Mutating a nanobody against an endonuclease domain

The target is an endonuclease domain-containing protein from Hyphomicrobiales, possibly represented here by just one domain. Its binding site spans helix, strand and loop, mixing charged side chains with aromatic and aliphatic ones. All structures and outcomes here are computed from models of the complex, not measured.

Target sequence: MRTSAEVKLWNELRAHRLMGLGFRRQFPIAGYIVDFACSEKKLIVEVDGSQHGQGDAVAGDAARTLRLEQDGWTVLRFWNDDIIPDIDNVCQHIVIAAGLGRASE

Starting nanobody: EVQLVESGGGLVQPGGSLRLSCAASGFDLFIYEMHWVRQAPGKGLEWIGRIYGLLRPRYAPSLKSLVTISRDNSKNTLYLQMNSLRAEDTATYYCVRDLGRGLDIAAGHWGQGTTVTVSS

Co-folded model of the target and the binder:
Amino acid sequence: MRTSAEVKLWNELRAHRLMGLGFRRQFPIAGYIVDFACSEKKLIVEVDGSQHGQGDAVAGDAARTLRLEQDGWTVLRFWNDDIIPDIDNVCQHIVIAAGLGRASE
Amino acid sequence: EVQLVESGGGLVQPGGSLRLSCAASGFDLFIYEMHWVRQAPGKGLEWIGRIYGLLRPRYAPSLKSLVTISRDNSKNTLYLQMNSLRAEDTATYYCVRDLGRGLDIAAGHWGQGTTVTVSS
């Protein structure tokens, strides 16, 4: 079951809607299944509280992040409470992390 | 290599103010969720607040009116402004890059800490 926050974010990411970035959902990397990945930019976006992410368990989150970073991925993690009220800022954060925006302020 | 170096600690009188710095290298501070935590002598860790990209900073309710977290992206440096300091604010202060959800802050990347002593 997908959360409201995951659906909201996917609507922004799908079909190259966010600055032309090609995101896949439920993407397998290094033995994990991540919520969203953009392979071109080596960028992973995780929604905390997702029931379909194997890294939802608190005990595994740090090890998962370290392994993905060792493989060259940038891992962004947003809480449901960050996404739902603030989707535009979350999307701008993703654009900046992908190297397509300004990291000015 | 991820490194965090806190500075700006020292001796300050009650009622005073102090700004702590956290210089980061090996990563862009804007991208990652950053926290300030402190540990008073003989006490456990106390979460102060966090800053994360364009999201509003969040603070521990008991400290909300006394502290401000900010960031200078051009210097890749995180700040903690503390006002109206009291003896109970005596602690070692750390900045932390979070690798997991809140309760597992110990698994993050930590600086060495900077010590603040509030004494008359």

Numbering runs sequentially along each chain, without an antibody scheme. In the starting model, the binder's CDR1 loop meets the target helix bearing His93, Ile96 and Ala97. CDR2 covers target Arg77, Phe78 and Asp82, while CDR3 reaches target Asp48 and the helix from Asp61 to Glu69. Each design is made from, and compared with, the working design, meaning the best so far.

1. Q: Does the Arg50Lys/Asp104Asn variant gain or lose predicted affinity compared with the starting nanobody?
A: Neither; predicted affinity is about the same. In CDR2, Arg50 forms a salt bridge with target Asp82, whereas lysine only grazes target Trp79. In CDR3, Asn104 settles against target Val58, which the aspartate merely brushes. The changes may offset each other, and neither mutation is kept.

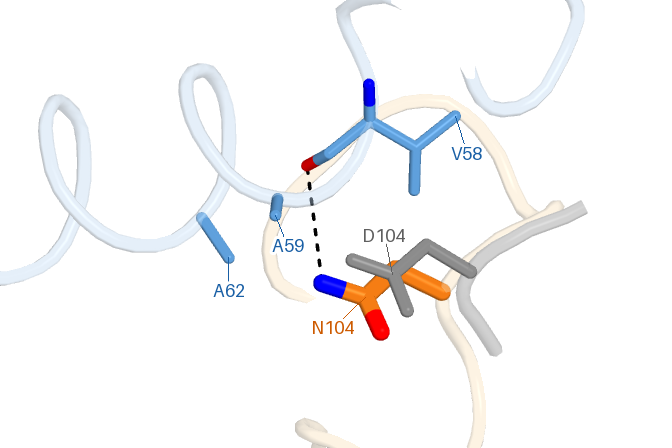
Asp104Asn is shown with the old side chain in gray, the new one in orange, and target Val58, Ala59 and Ala62 in blue. These views use one predicted model apiece and draw its polar contacts as dashes; the text counts only contacts that most of the models share.

2. Q: Does Tyr52Phe/Arg101Phe/Gly102Glu compromise recognition of the target?
A: Yes, predicted recognition suffers, and the mutations are dropped. Without its hydroxyl, CDR2 residue 52 cannot hydrogen-bond to the backbone of target Arg77. In CDR3, Phe101 still lies against target Asp48 and Trp79 but forfeits arginine's salt bridges to Asp48 and Asp61, while Glu102 meets target Val58. Removing a positive charge and adding a negative one plausibly suits this acidic patch poorly.

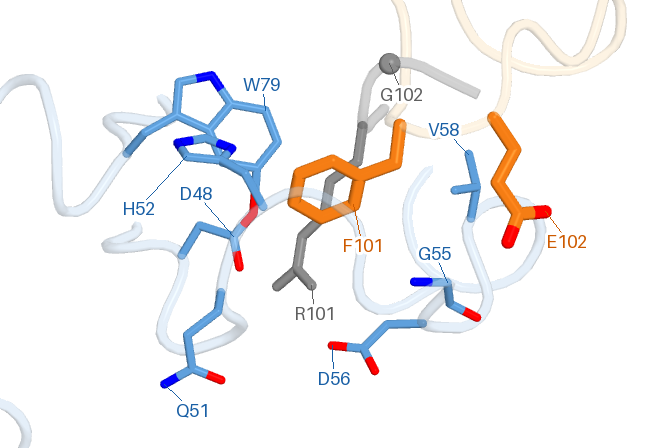
Arg101Phe and Gly102Glu are shown with target residues including Asp48, Val58 and Trp79.

3. Q: What does Tyr52Gln/Gly53Thr do to the binder's affinity for the target?
A: It lowers predicted affinity sharply, and the pair is discarded. The binder's Tyr52 ring rests against target Arg77, Phe78 and His93, and its CDR2 neighbour Gly53 just reaches His93. The variant cannot be placed reliably, so its contacts are unknown. Losing the ring or crowding the glycine's position could each be responsible.

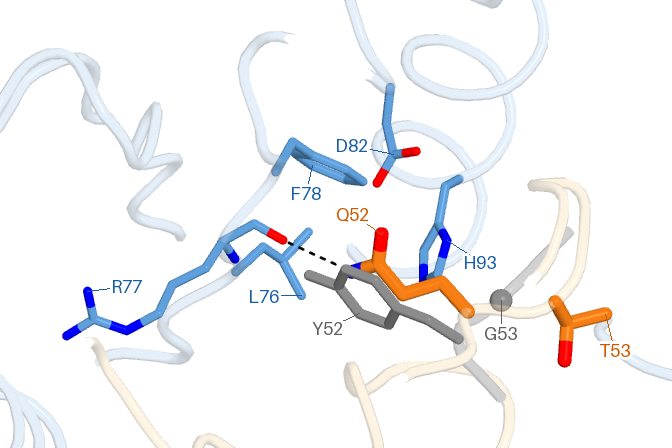
Tyr52Gln and Gly53Thr appear with target Arg77, Phe78 and His93.

4. Q: Does the Ile31Trp/Gly53Gln variant gain or lose affinity relative to the working design?
A: It loses a great deal of predicted affinity and is set aside. Ile31 in CDR1 touches target Ala97 and hydrogen-bonds through its backbone to target His93, which binder Gly53 also skims. Both replacements add bulk facing the same helix and may not fit, though the model gives no dependable arrangement in which to check.

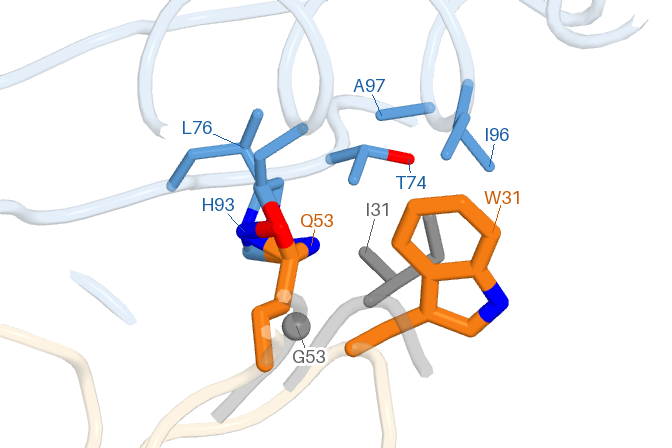
Ile31Trp and Gly53Gln are drawn with target His93, Ile96 and Ala97.

5. Q: Does Tyr52Pro/Arg101Ser/Asp104Ser compromise recognition?
A: Yes, predicted recognition is severely compromised, so nothing carries forward. Proline removes the CDR2 aromatic ring beside target Phe78 and His93 and constrains the backbone. In CDR3, Ser101 cannot reproduce arginine's salt bridges to target Asp48 and Asp61, while Asp104 has little contact to lose. With the binding geometry uncertain, the blame cannot be divided.

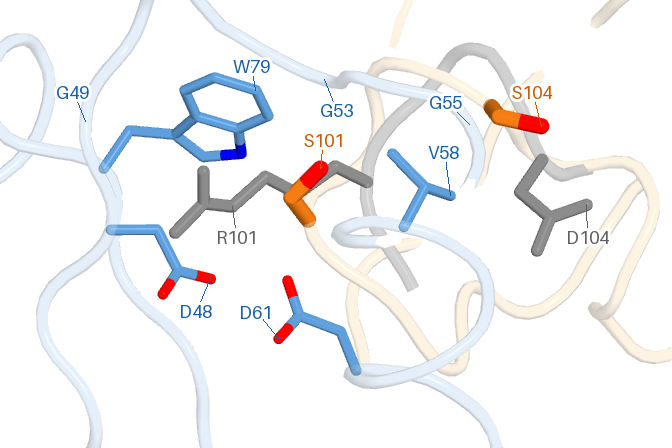
Arg101Ser and Asp104Ser are shown with target Asp48, Val58, Asp61 and Trp79.

6. Q: What does Leu29Val/Tyr52Arg do to affinity?
A: It greatly lowers the computed affinity, and the working design stands. Leu29 in CDR1 has no lasting contact with the target, so any effect there is probably indirect. Arg52 puts a flexible, charged chain where a flat ring meets target Arg77, Phe78 and His93. That seems a poor match, but no trustworthy complex emerges to confirm it.

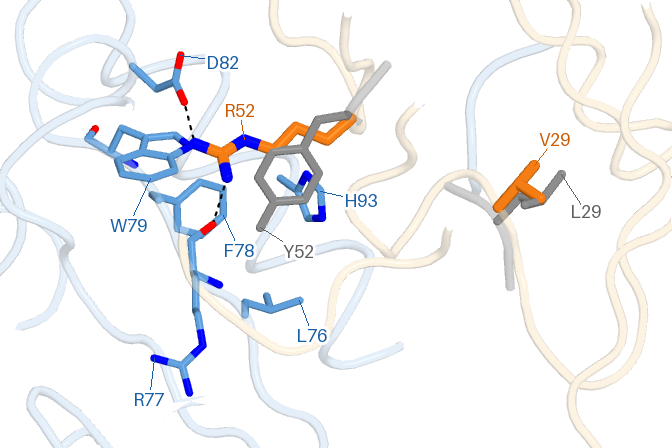
Tyr52Arg and Leu29Val appear with target Arg77, Phe78, Asp82 and His93.

7. Q: Is affinity gained or lost with Tyr32Phe/Tyr52Phe?
A: Neither; modelled affinity is conserved, and the pair is not adopted. Phe32 in CDR1 rests on target Thr74, which tyrosine only brushes. Phe52 gives up the hydrogen bond to the target's Arg77 backbone but remains against Arg77, Phe78 and His93. This suggests that the ring at binder position 52 matters more than its hydroxyl.

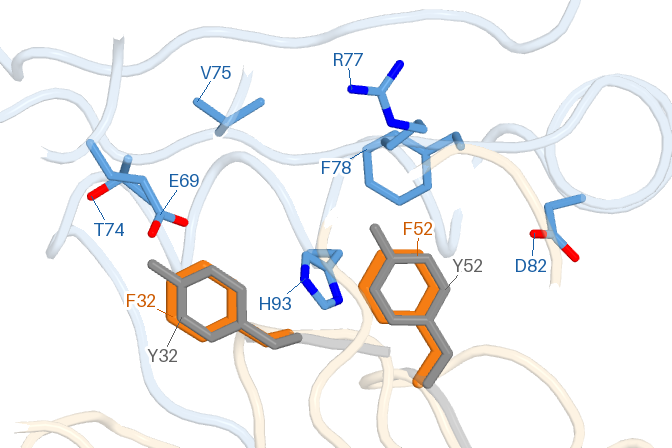
Tyr52Phe and Tyr32Phe are drawn with target Thr74, Arg77, Phe78 and His93.

8. Q: Does Asp28Val/Gly100His compromise recognition of the target?
A: No, predicted recognition is essentially unaffected. CDR1 position 28 makes no steady contact in either form. In CDR3, His100 hydrogen-bonds to target Thr65 and Arg77, where glycine offers little. However, the binder shifts, losing the salt bridge from its Arg50 to target Asp82 and the backbone hydrogen bond from its Leu99 to target Thr65. Gains and losses appear to cancel, and the working design stays.

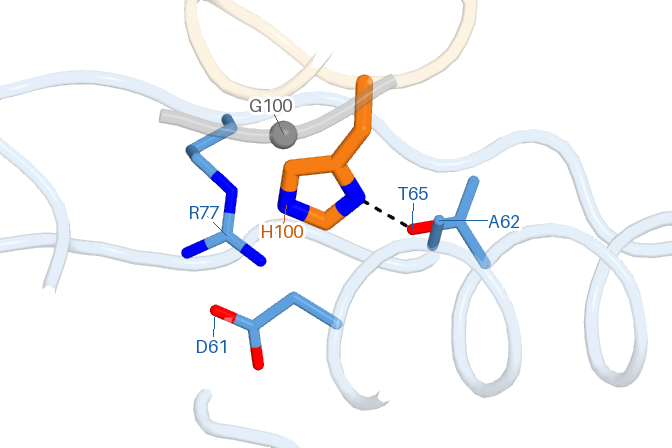
Gly100His is shown with target Asp61, Ala62, Thr65 and Arg77.

9. Q: What does Ile31Leu/Arg50His do to the binder's affinity?
A: It lowers predicted affinity and is not kept. Leu31 still touches target Ala97, but its backbone hydrogen bond to target His93 is gone. His50 leans on target Trp79 in place of arginine's salt bridge to Asp82, as suits a shorter, mostly neutral side chain. Binder Arg97 also parts from target Glu69, so the cost may be spread across the interface.

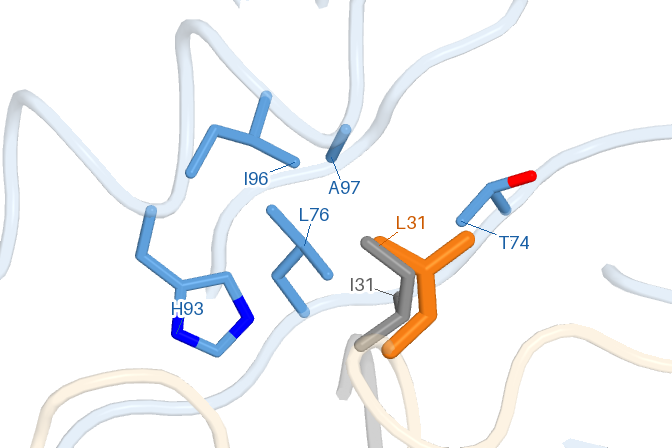
Ile31Leu appears with target His93, Ile96 and Ala97.

10. Q: Does the Tyr52Glu/Arg97Tyr variant gain or lose affinity?
A: It loses heavily in the prediction and is dropped. Glutamate puts a charge where the binder's ring meets target Phe78 and His93, and tyrosine cannot replace the salt bridge from CDR3 Arg97 to target Glu69. Either change could hurt, but the variant's placement is too uncertain to reveal new contacts.

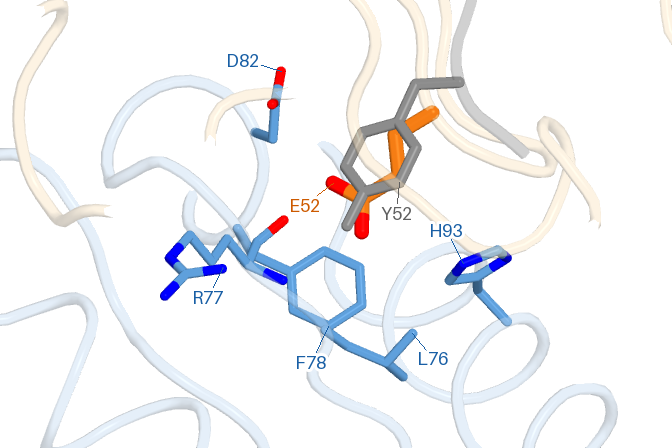
Tyr52Glu is drawn with target Arg77, Phe78, Asp82 and His93.

11. Q: Does Tyr32Phe/Gly100Thr compromise recognition?
A: No, predicted recognition improves, and this becomes the working design. Phe32 again rests on target Thr74, and Thr100 fits against target Asp61 and Ala62, which glycine hardly reaches. Binder Leu103 now meets target Trp79, and binder Arg101 takes over from Arg50 in pairing with target Asp82. Closer packing may explain the gain, although neither mutation is tested alone.

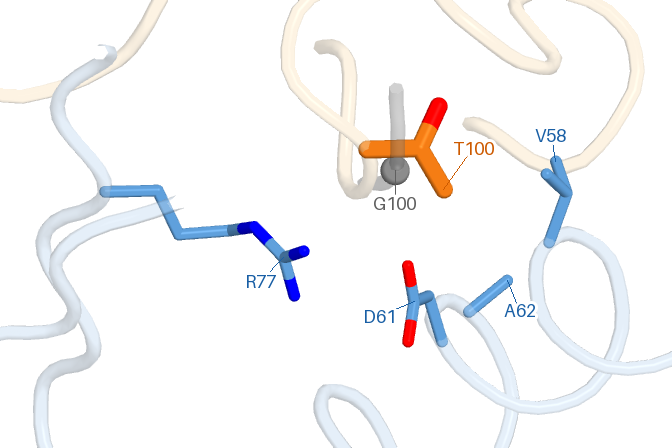
Gly100Thr is shown with target Val58, Asp61, Ala62 and Arg77.

12. Q: What does Ile31Leu/Tyr52Phe/Asp104Gly do to affinity?
A: It lowers expected affinity steeply, and the mutations are rejected. Leu31 preserves the contacts with target His93 and Ala97, Phe52 keeps the ring packing without the hydrogen bond, and Gly104 remains marginal. Elsewhere, binder Phe30 leaves target His93 and binder Leu103 leaves target Trp79, though Arg50 regains target Asp82. These modest changes do not readily explain so large a drop.

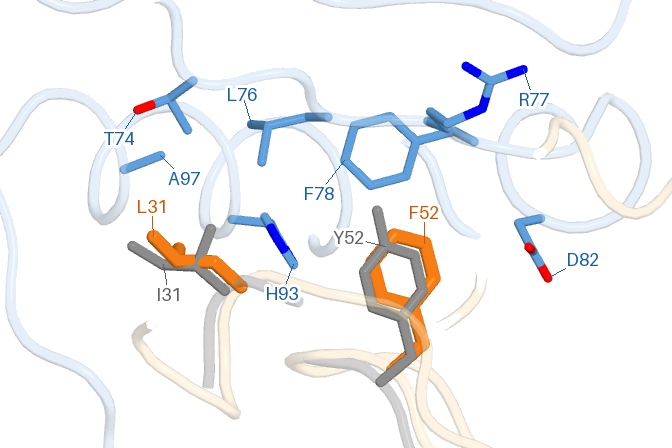
Tyr52Phe and Ile31Leu appear with target Arg77, Phe78, His93 and Ala97.

13. Q: Does Glu33Met/Tyr52Phe/Gly102Glu gain or lose affinity compared with the working design?
A: It gains predicted affinity, and all three mutations carry forward. In CDR1, Met33 lies against target Trp79, whereas glutamate has no stable partner. Phe52 sits against target Arg77, Phe78 and His93, and Glu102 only skims the target. The binder shifts, bringing its Arg50 to target Trp79 and Asp82 and its Leu55 to target Phe78, while its Leu99 leaves target Ala62 and Thr65. Better coverage of the target's aromatic rings is a plausible reason for the gain.

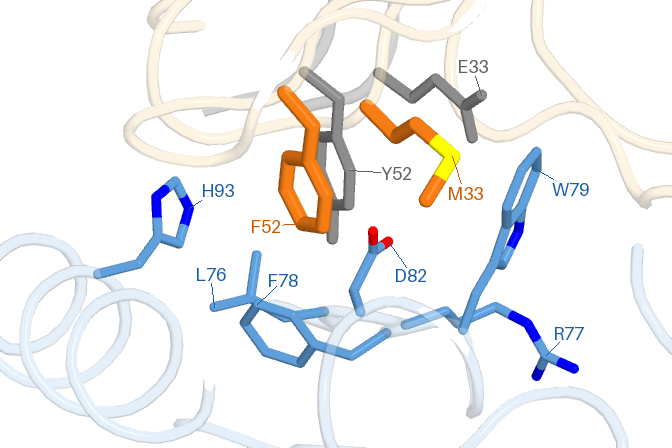
Tyr52Phe and Glu33Met are drawn with target Arg77, Phe78, Trp79 and His93.

14. Q: Does Met33Ser/Phe52Tyr compromise recognition of the target?
A: Yes, modelled recognition weakens, so Met33 and Phe52 stay. The small, polar serine loses methionine's contact with target Trp79. Tyr52 restores the hydrogen bond to the target's Arg77 backbone and retains the ring contacts. The likeliest reading is that covering Trp79 is worth more than that bond, though the mutations come together.

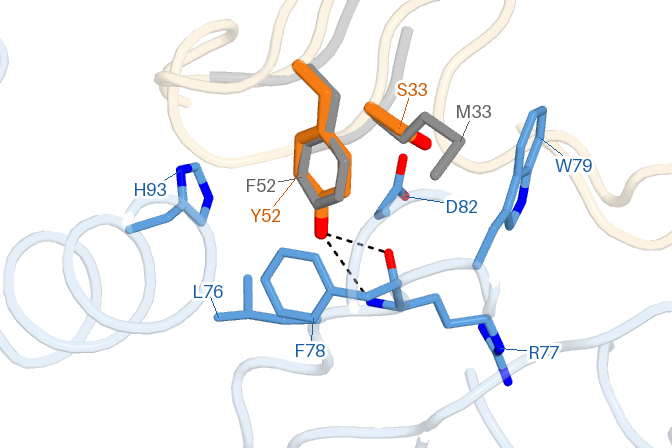
Phe52Tyr and Met33Ser are shown with target Arg77, Phe78, Trp79 and His93.

15. Q: What does Phe32His/Ala106Met do to the binder's affinity?
A: It lowers predicted affinity, and neither mutation is retained. Phe32 lies against target Thr74 and Leu76, while the smaller, more polar histidine only grazes that area. Met106 in CDR3 finds no consistent partner, where alanine just reaches target Ala62. Binder Leu99 recovers target Ala62 and Thr65, apparently without making up for the lost CDR1 packing.

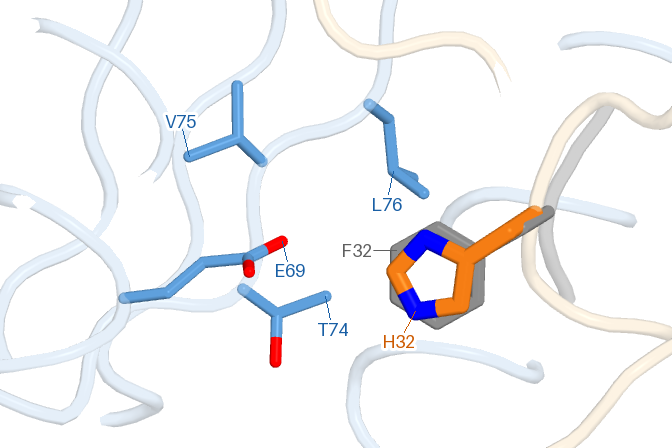
Phe32His appears with target Glu69, Thr74, Val75 and Leu76.

16. Q: Is affinity gained or lost with His35Phe/Leu54Trp?
A: Much of the predicted affinity is lost, and the working design stands. CDR1 position 35 touches target Trp79 with either ring. In CDR2, Trp54 abandons leucine's contacts with target Asn89 and Gln92 for Ala103 and Ser104 near the target's chain end, hydrogen-bonding to the Ala103 backbone. Binder Arg58 and Arg101 even gain salt bridges to target Asp81, so the contacts leave this large loss unexplained.

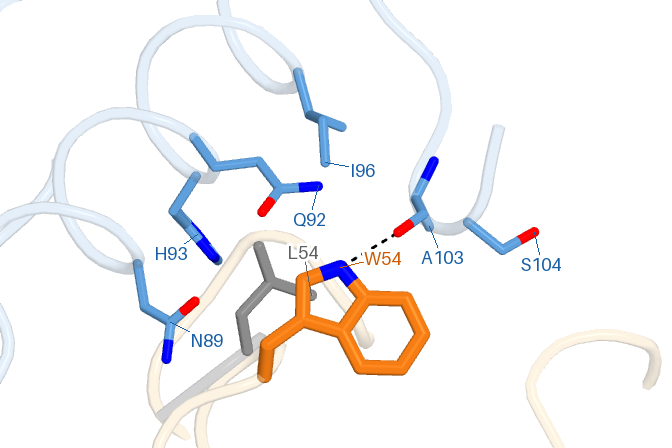
Leu54Trp is drawn with target Asn89, Gln92, Ala103 and Ser104.

17. Q: Does Leu54Asn/Thr100Gly compromise recognition?
A: No, computed recognition improves, and both mutations join the working design. Asn54 lets go of target Asn89 and Gln92. Thr100 by now only brushes target Asp61, so returning to glycine sacrifices little. Meanwhile, binder Leu99 regains its packing against target Ala62 and Thr65 and its backbone hydrogen bond to Thr65. Smaller or more flexible residues may let CDR3 settle back onto the helix, but neither mutation can be credited alone.

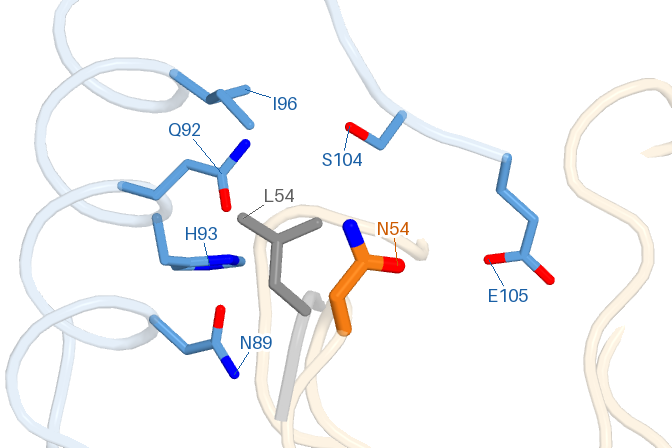
Leu54Asn is shown with target Asn89, Gln92, His93 and Ile96.

18. Q: What does Arg50Lys/Glu102Thr do to affinity?
A: It lowers predicted affinity drastically and is discarded. Lys50 keeps arginine's contact with target Trp79 and its salt bridge to Asp82, while Thr102 loses only glutamate's glancing contacts around target Val58 and Asp61. The binder shifts, however, separating its Ile31 from target Ile96 and its Arg58 from target Trp79. That movement may contribute, since the local contacts explain little.

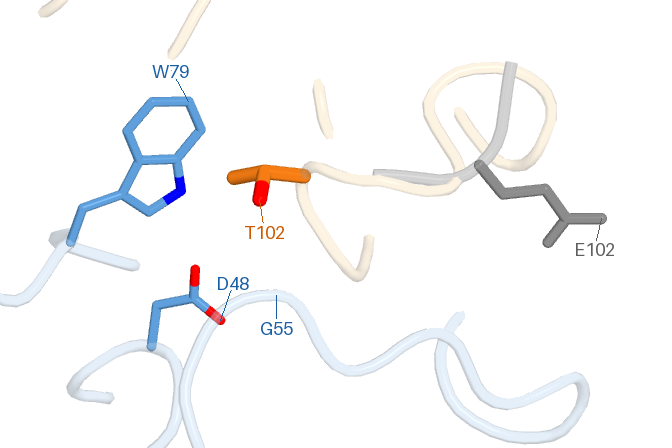
Glu102Thr appears with target Asp48, Gly55 and Trp79, with the old binder superimposed on the new pose.

The best design overall is design 17, predicted to bind far better than the starting nanobody. It carries Tyr32Phe/Glu33Met/Tyr52Phe/Leu54Asn/Gly102Glu, with position 100 back to glycine, and its interface is modelled with confidence.

Final sequence: EVQLVESGGGLVQPGGSLRLSCAASGFDLFIFMMHWVRQAPGKGLEWIGRIFGNLRPRYAPSLKSLVTISRDNSKNTLYLQMNSLRAEDTATYYCVRDLGRELDIAAGHWGQGTTVTVSS

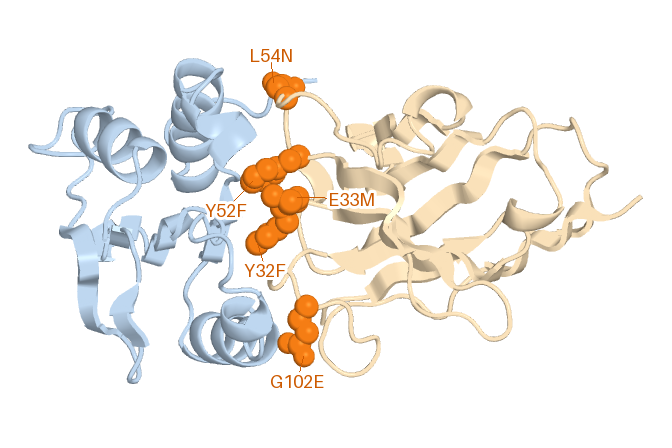
The whole final complex is shown with the target in pale blue, the binder in pale orange, and side chains that differ from the start as orange spheres.

So what does this target want from a binder? The predictions favor nonpolar cover for its central strand and the neighbouring helix. Binder position 52 needs an aromatic ring against target Phe78 and His93, with the hydroxyl apparently optional. Phenylalanine at binder position 32 suits target Thr74, and methionine at 33 joins binder His35 and Trp47 around target Trp79. Binder Phe30, Ile31 and Leu55 extend this packing along the target helix from Asn89 to Ala97.

Around that core, the models favor arginines facing acids, with binder Arg50 and Arg58 at target Asp82 and binder Arg97 at target Glu69. They also favor binder Leu99 seated against target Ala62, Thr65 and Leu66, while binder positions 54 and 100 need little direct contact.

The predictions argue against nonaromatic residues at binder position 52, added bulk at 53, tryptophan at 31 or 54, leucine at 31, smaller polar residues at 32 or 33, and replacing Arg97 or Arg101. Each warning comes from combined mutations and is therefore tentative. Even a conservative swap such as Arg50Lys appears in both a neutral design and a much poorer one, so each mutation is best judged alongside its companions and its effect on the rest of the modelled interface.